Scientist: The target is a DUF1203 domain-containing protein from Paremcibacter congregatus: MRRQQMSFIFNALDDREFSHLYGLSDAELAAQGVVTRIADSPSFPCRVTLEGARIGERVLLLNHTHLDVNSPYRASYAIYVRDGAKTRRLAPGELPDYLQNAQIALRAFDRKALLVAYQLTPGSDAHDYLDEMLAQPEVAHVDVHFAGPGCYFGRVTRCP

The starting design is a 90-residue minibinder: MSEKEILELLQEVALELSKNAKTEEEYKKARREFADFVFENFGVDDEDEALAKFAFESLFDFILDYKLGKVSEEEFEKTFSGVFNYYFSV

Structure prediction before any mutation:
Amino acid sequence: MRRQQMSFIFNALDDREFSHLYGLSDAELAAQGVVTRIADSPSFPCRVTLEGARIGERVLLLNHTHLDVNSPYRASYAIYVRDGAKTRRLAPGELPDYLQNAQIALRAFDRKALLVAYQLTPGSDAHDYLDEMLAQPEVAHVDVHFAGPGCYFGRVTRCP
Amino acid sequence: MSEKEILELLQEVALELSKNAKTEEEYKKARREFADFVFENFGVDDEDEALAKFAFESLFDFILDYKLGKVSEEEFEKTFSGVFNYYFSV
Repeated sequence: MRRQQMSFIFNALDDREFSHLYGLSDAELAAQGVVTRIADSPSFPCRVTLEGARIGERVLLLNHTHLDVNSPYRASYAIYVRDGAKTRRLAPGELPDYLQNAQIALRAFDRKALLVAYQLTPGSDAHDYLDEMLAQPEVAHVDVHFAGPGCYFGRVTRCP
Repeated sequence: MSEKEILELLQEVALELSKNAKTEEEYKKARREFADFVFENFGVDDEDEALAKFAFESLFDFILDYKLGKVSEEEFEKTFSGVFNYYFSV
């Protein structure tokens, strides 16, 4: 009986990319083009913790280049990072609960960062699509975006 | 109910539920009960229940932080206005 060998990792952003911003004043952050917000709804998903910010929590709104390569698909977008966030590590095959009822876009890229497949889906259905996409040897990673606002949330890679 | 009336009610409920919570386990129970209360009385049918209850648990913590003096009145009222506009305005 063959067991499914391949799985995936949903990767959060590394907190070391943002730790220089933690604890700075609003004025210091504004000088770097970073806007502060206090979370007052579920609309503050952190890309470092892969969770929504808590009510009353300080959140950084900043431009992040999630596909920083010499490709026509080079891309940046505004993202939220909770002030002081630490990188969340998910288990193989695990998806963030935050996505479960979200409408998301899966964008599969090859090693040259060219788009080779895509799928719109509720997060609850995403696991099977990710398995299918990552089974294709030309797919290097799958980027997950919110379908409505279009912003980057996280990156899925094959488990080694 | 007006924004002010809802804010006063939620502060009263949070204080009542927390007043006898002496352990972390009892605190977490009070927080969950607060979130259940808010969702049952003010939640909407098309809202993600798990996400909303997470937010309402964090609202419990935020109210208690305010009562402990960890949040200024200006910051508390401004943040609650956002919460009200998102969850309670109809």

Where do they meet?

Colleague: Mostly along target loops. The binder's third helix lies against target P42 and R54 to G56, with binder D61 forming a salt bridge to R54. Its fourth helix covers target I38, D40 to P42, and I55, while a binder loop reaches target N101. All structures and binding outcomes here are computed, not measured.

Scientist: Call the best design so far the parent. The first step is F54Y. Is that variant expected to bind more poorly than the parent, or not?

Colleague: It is predicted to bind more strongly, and becomes the parent. In helix 3, phenylalanine only grazes target G52, A53 and R54. Tyrosine keeps the ring and adds a hydroxyl, and its new hydrogen bond to the G52 backbone probably explains the gain.

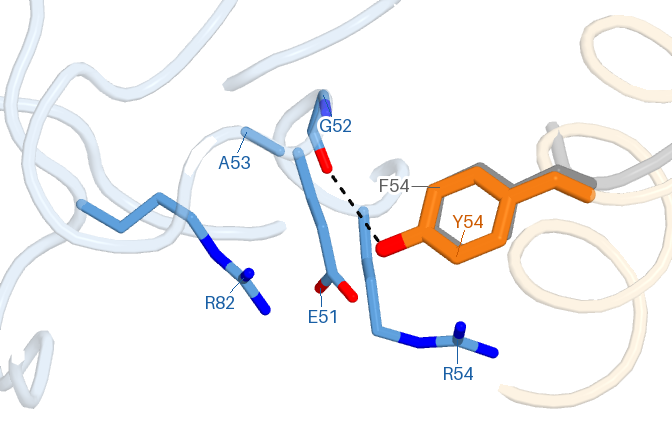
F54Y, with the old side chain gray, the new one orange, and target E51, G52, A53, R54 and R82 blue. Each close-up shows one of several predicted models, with close polar atoms joined by dashes; the text goes by what most predictions agree on, which may be fewer bonds.

Scientist: Rate E47Q with V83L as positive, negative or null for affinity.

Colleague: Strongly negative, by prediction. In the parent, loop residue E47 hydrogen-bonds through its backbone to target N101. V83, in helix 4, sits against target D40 and I55 and shares a backbone hydrogen bond with D40. The variant cannot be placed reliably on the target. Leucine may crowd that close fit, but either swap could be responsible.

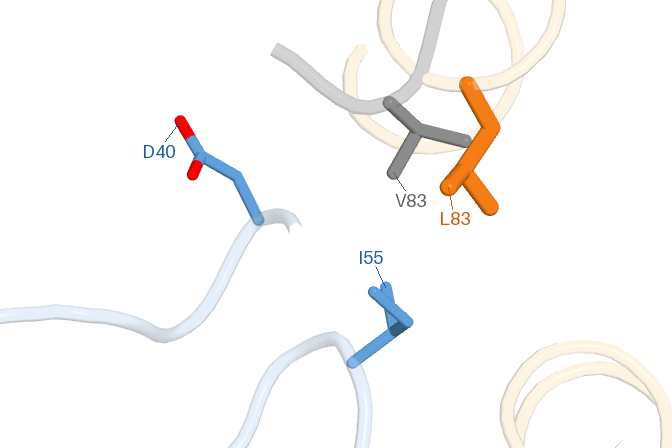
V83L beside target D40 and I55.

Scientist: Would E47K with Y86E leave binding unaffected?

Colleague: No, predicted binding drops sharply, and the bound arrangement is again uncertain. Besides changing the loop by target N101, this removes a helix 4 ring that rests on target S41 and P42. Glutamate is plausibly a poor partner for proline, though its effect cannot be separated from the lysine's.

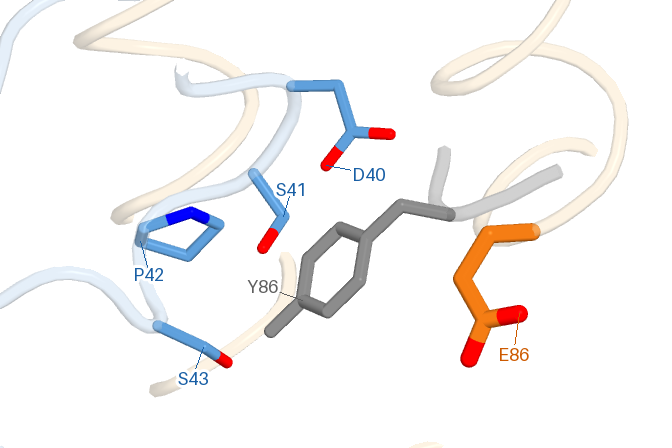
Y86E beside target D40, S41, P42 and S43.

Scientist: Classify binding after E75L as increased, decreased or unchanged.

Colleague: Increased in the prediction, so the swap is kept. The helix 4 glutamate hardly reaches I38, on a target strand, whereas leucine settles against it. Pairing two hydrophobic side chains probably shields both from water.

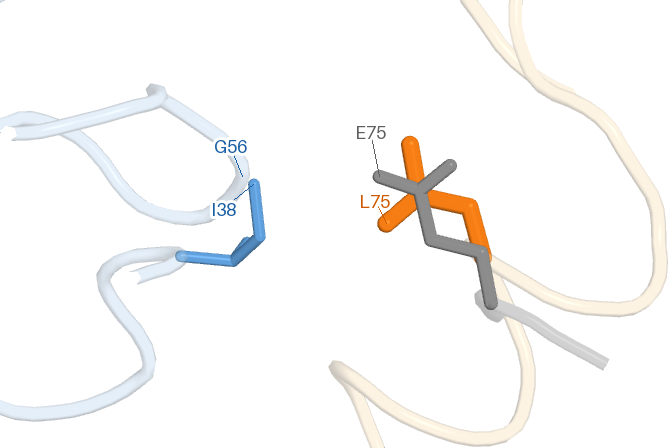
E75L beside target I38 and G56.

Scientist: Is L51Q with Y87F bad news or good for binding?

Colleague: Good news, as modelled, and both swaps carry forward. In helix 3, L51 contacts target P42 and Y98, while glutamine keeps only P42. In helix 4, position 87 sheds its hydroxyl and stays on P42. These contacts don't explain the gain, and neither swap can be credited alone.

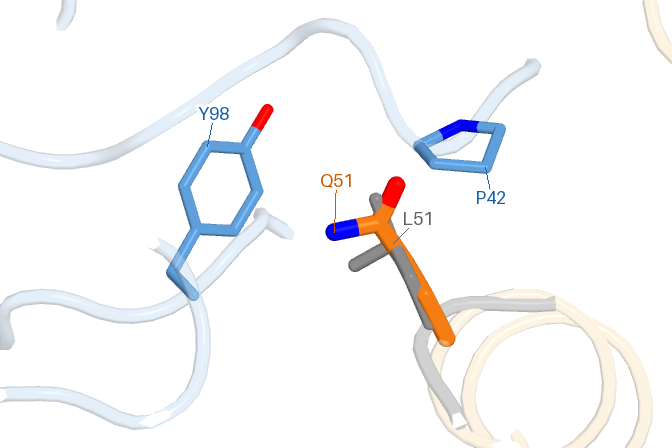
L51Q beside target P42 and Y98.

Scientist: The next step pairs S58G with T79V. Does it bind more poorly than the parent, or not?

Colleague: More poorly, the prediction says. S58, in helix 3, nestles against target R54 and I55 and hydrogen-bonds to the I55 backbone; glycine scarcely meets either. In helix 4, T79 now touches target D40, and valine adds I38. Binder Y54 gains contact with R54 and binder A55 with I55, but binder F62 loses I55. Losing the serine's bond may outweigh the additions.

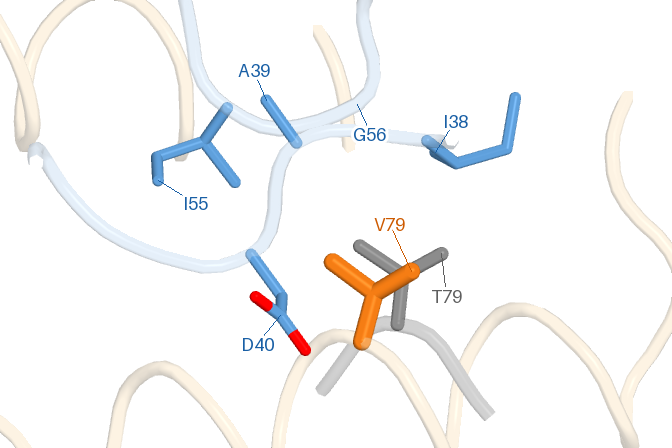
T79V among target I38, A39, D40, I55 and G56.

Scientist: How does D48N rate for affinity: positive, negative or null?

Colleague: Null is the prediction, so the parent stays. Both side chains at this loop position touch target N101 and hydrogen-bond to it, suggesting the charge is dispensable. Binder A55 also picks up target P42, without evident benefit.

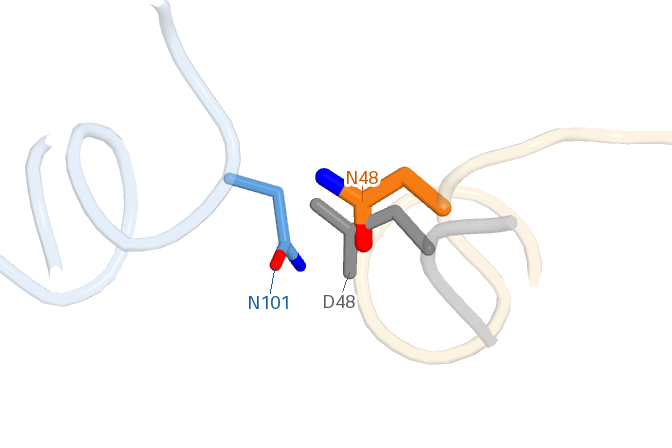
D48N beside target N101.

Scientist: Would I6L with T79V leave binding as it is?

Colleague: Yes, predicted binding is essentially unaffected, and neither is kept. Position 6, in helix 1, makes no lasting target contact with either side chain. V79 again adds target I38 to the D40 contact.

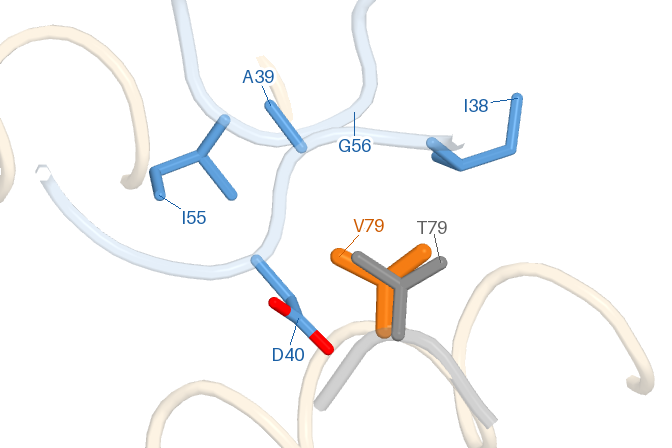
T79V with target I38, A39, D40, I55 and G56.

Scientist: Is binding increased, decreased or unchanged by S58G with E73K?

Colleague: Decreased, as computed. Position 73, in helix 4, has no consistent target contact before or after. Glycine again gives up the hydrogen bond to target I55 and most contact with R54 and I55, although binder Y54 gains R54. Suspicion falls on S58G, which two weaker variants now share.

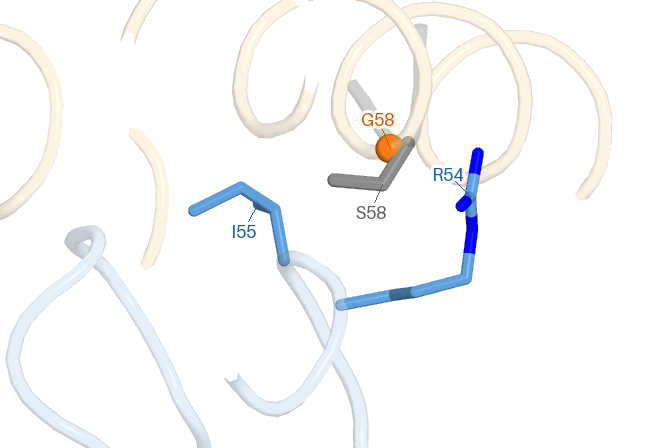
S58G beside target R54 and I55.

Scientist: Is S58D bad news or good?

Colleague: Very bad news for predicted binding. Aspartate still lies against target R54 and I55, and even forms a salt bridge with R54. But the bond to the I55 backbone disappears, as does binder Y54's bond to target G52. Serine can donate a hydrogen bond from its side chain, unlike glycine or charged aspartate, which may be why it suits this spot.

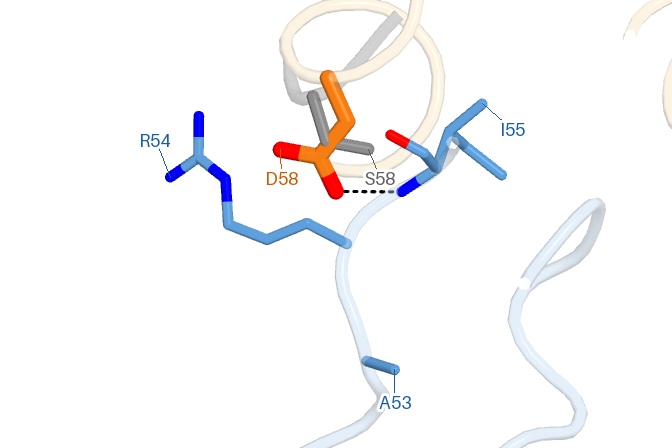
S58D beside target A53, R54 and I55.

Scientist: Would you expect A55P with F62H to bind more poorly than the parent, or not?

Colleague: Far more poorly, by prediction. Both sit in helix 3. A55 only brushes target P42 and I55, while proline rests on P42. F62 covers target I55 and G56; histidine retains just I55. Binder D48, Q51 and V83 also lose their packing against target N101, P42 and D40, respectively. Proline might distort the helix, and histidine is more polar than phenylalanine, so either could contribute.

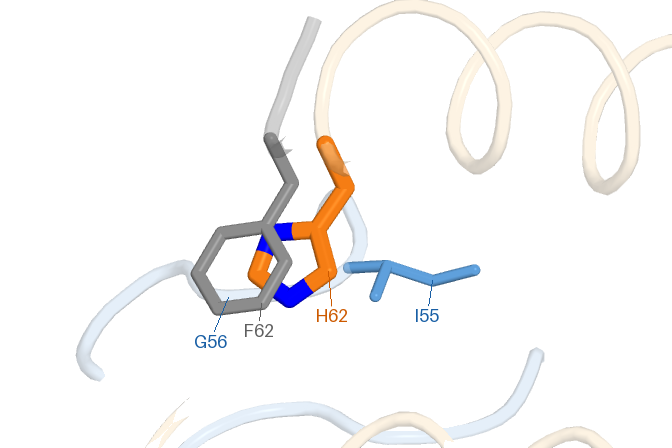
F62H beside target I55 and G56.

Scientist: Rate T79V alone as positive, negative or null.

Colleague: Most likely null for modelled affinity, so T79 stays. Replacing its hydroxyl with a methyl keeps target D40 and adds I38, to no apparent advantage. That points further to glycine as the cost in the earlier S58G and T79V pair.

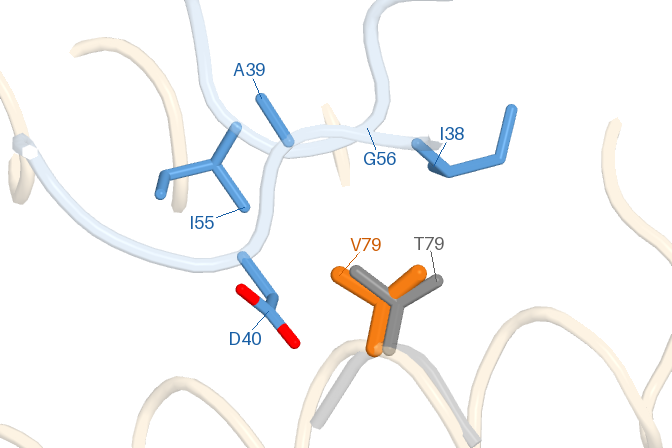
T79V near target I38, A39, D40, I55 and G56.

Scientist: Would R31E leave binding unaffected?

Colleague: Yes, computed binding is about the same, and the parent stands. R31, in helix 2, puts a positive charge near target R54, and glutamate turns that into a salt bridge. Water may screen the charges, but the contacts alone don't explain the lack of gain.

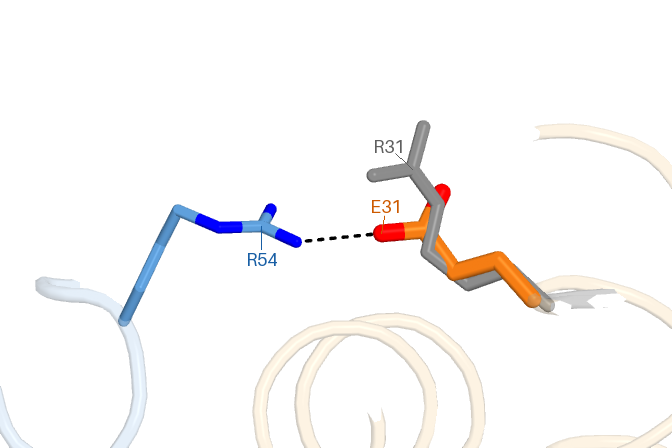
R31E beside target R54.

Scientist: Classify binding after Q51V with F62E: increased, decreased or unchanged?

Colleague: Greatly decreased in the prediction. The parent's Q51 touches target P42 and its F62 covers target I55 and G56, but the variant has no trustworthy placement to compare. A carboxylate facing isoleucine is a plausible problem, as is valine's weaker preference for helices.

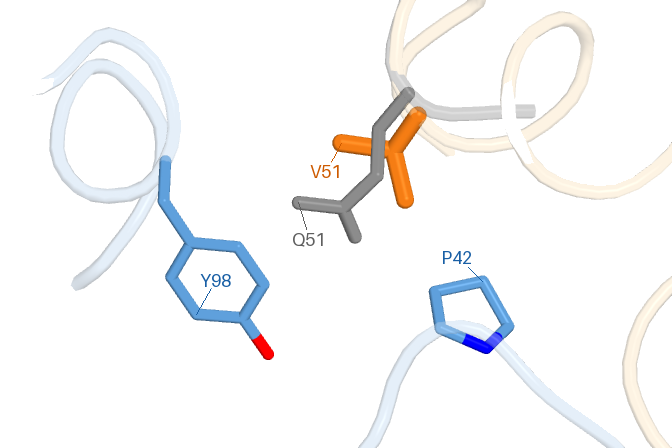
Q51V, laid onto the earlier design's pose, beside target P42 and Y98.

Scientist: Is Y86S with F87S bad news or good?

Colleague: Bad news, with a large predicted loss. Both helix 4 rings lie on target P42, and Y86 also meets S41. The serines only skim that loop, while binder Y54 gains packing against target G52. They are probably too small to cover the proline, though the step doesn't show which ring matters more.

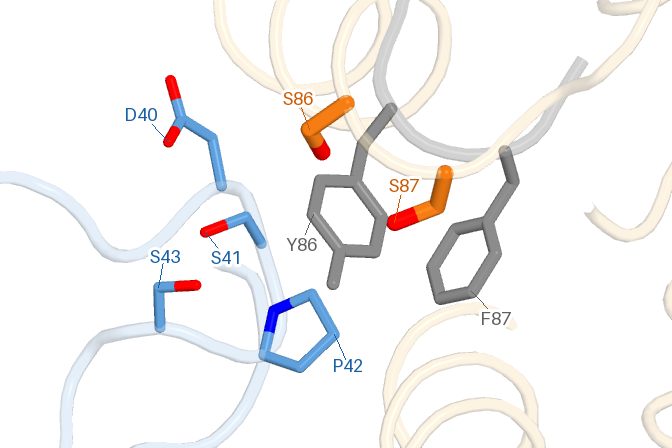
Y86S and F87S beside target D40, S41, P42 and S43.

Scientist: Does the F62R variant bind more poorly than the parent, or not?

Colleague: It is predicted to bind far more poorly. Arginine keeps target G56 and hydrogen-bonds to the I55 backbone, but gives up the ring's packing on I55. Binder Y54 and A55 gain target R54 and I55, respectively, while binder T79 loses target D40. Position 62 seems to need a hydrophobic face, which also fits the histidine and glutamate variants.

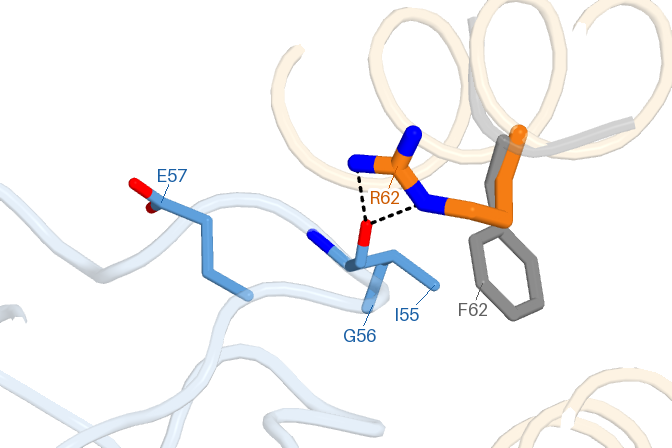
F62R beside target I55, G56 and E57.

Scientist: Which design comes out best overall?

Colleague: The one carrying L51Q, F54Y, E75L and Y87F. It is predicted to bind far better than the start, with a confidently modelled interface. Its sequence is: MSEKEILELLQEVALELSKNAKTEEEYKKARREFADFVFENFGVDDEDEAQAKYAFESLFDFILDYKLGKVSEELFEKTFSGVFNYFFSV

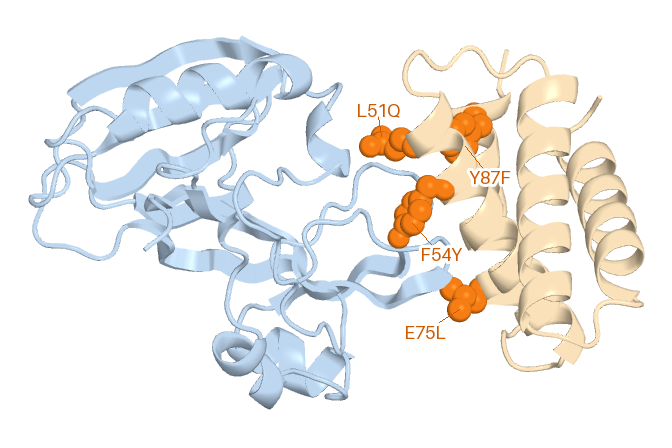
The final complex, with the target pale blue, the binder pale orange, and side chains that differ from the start as orange spheres.

Scientist: So what does this target want from a binder?

Colleague: The predictions favor cover for its hydrophobic side chains and hydrogen bonds to its loop backbone. Cover comes from binder L75 on target I38, binder F62 and V83 on target I55, and binder rings at 86 and 87 on target P42, alongside binder Q51. The hydrogen bonds come from a tyrosine at binder 54 and a small serine at 58, reaching target G52 and I55. The evidence for positions 51, 83, 86 and 87 rests on paired swaps.

The predictions tolerate binder D48N, T79V and R31E. They disfavor polar or charged residues at 62, glycine or aspartate at 58, and shrinking both rings at 86 and 87. Neither added salt bridge to target R54 improves predicted binding, so they favor preserving the packing and backbone bonds over adding charge pairs.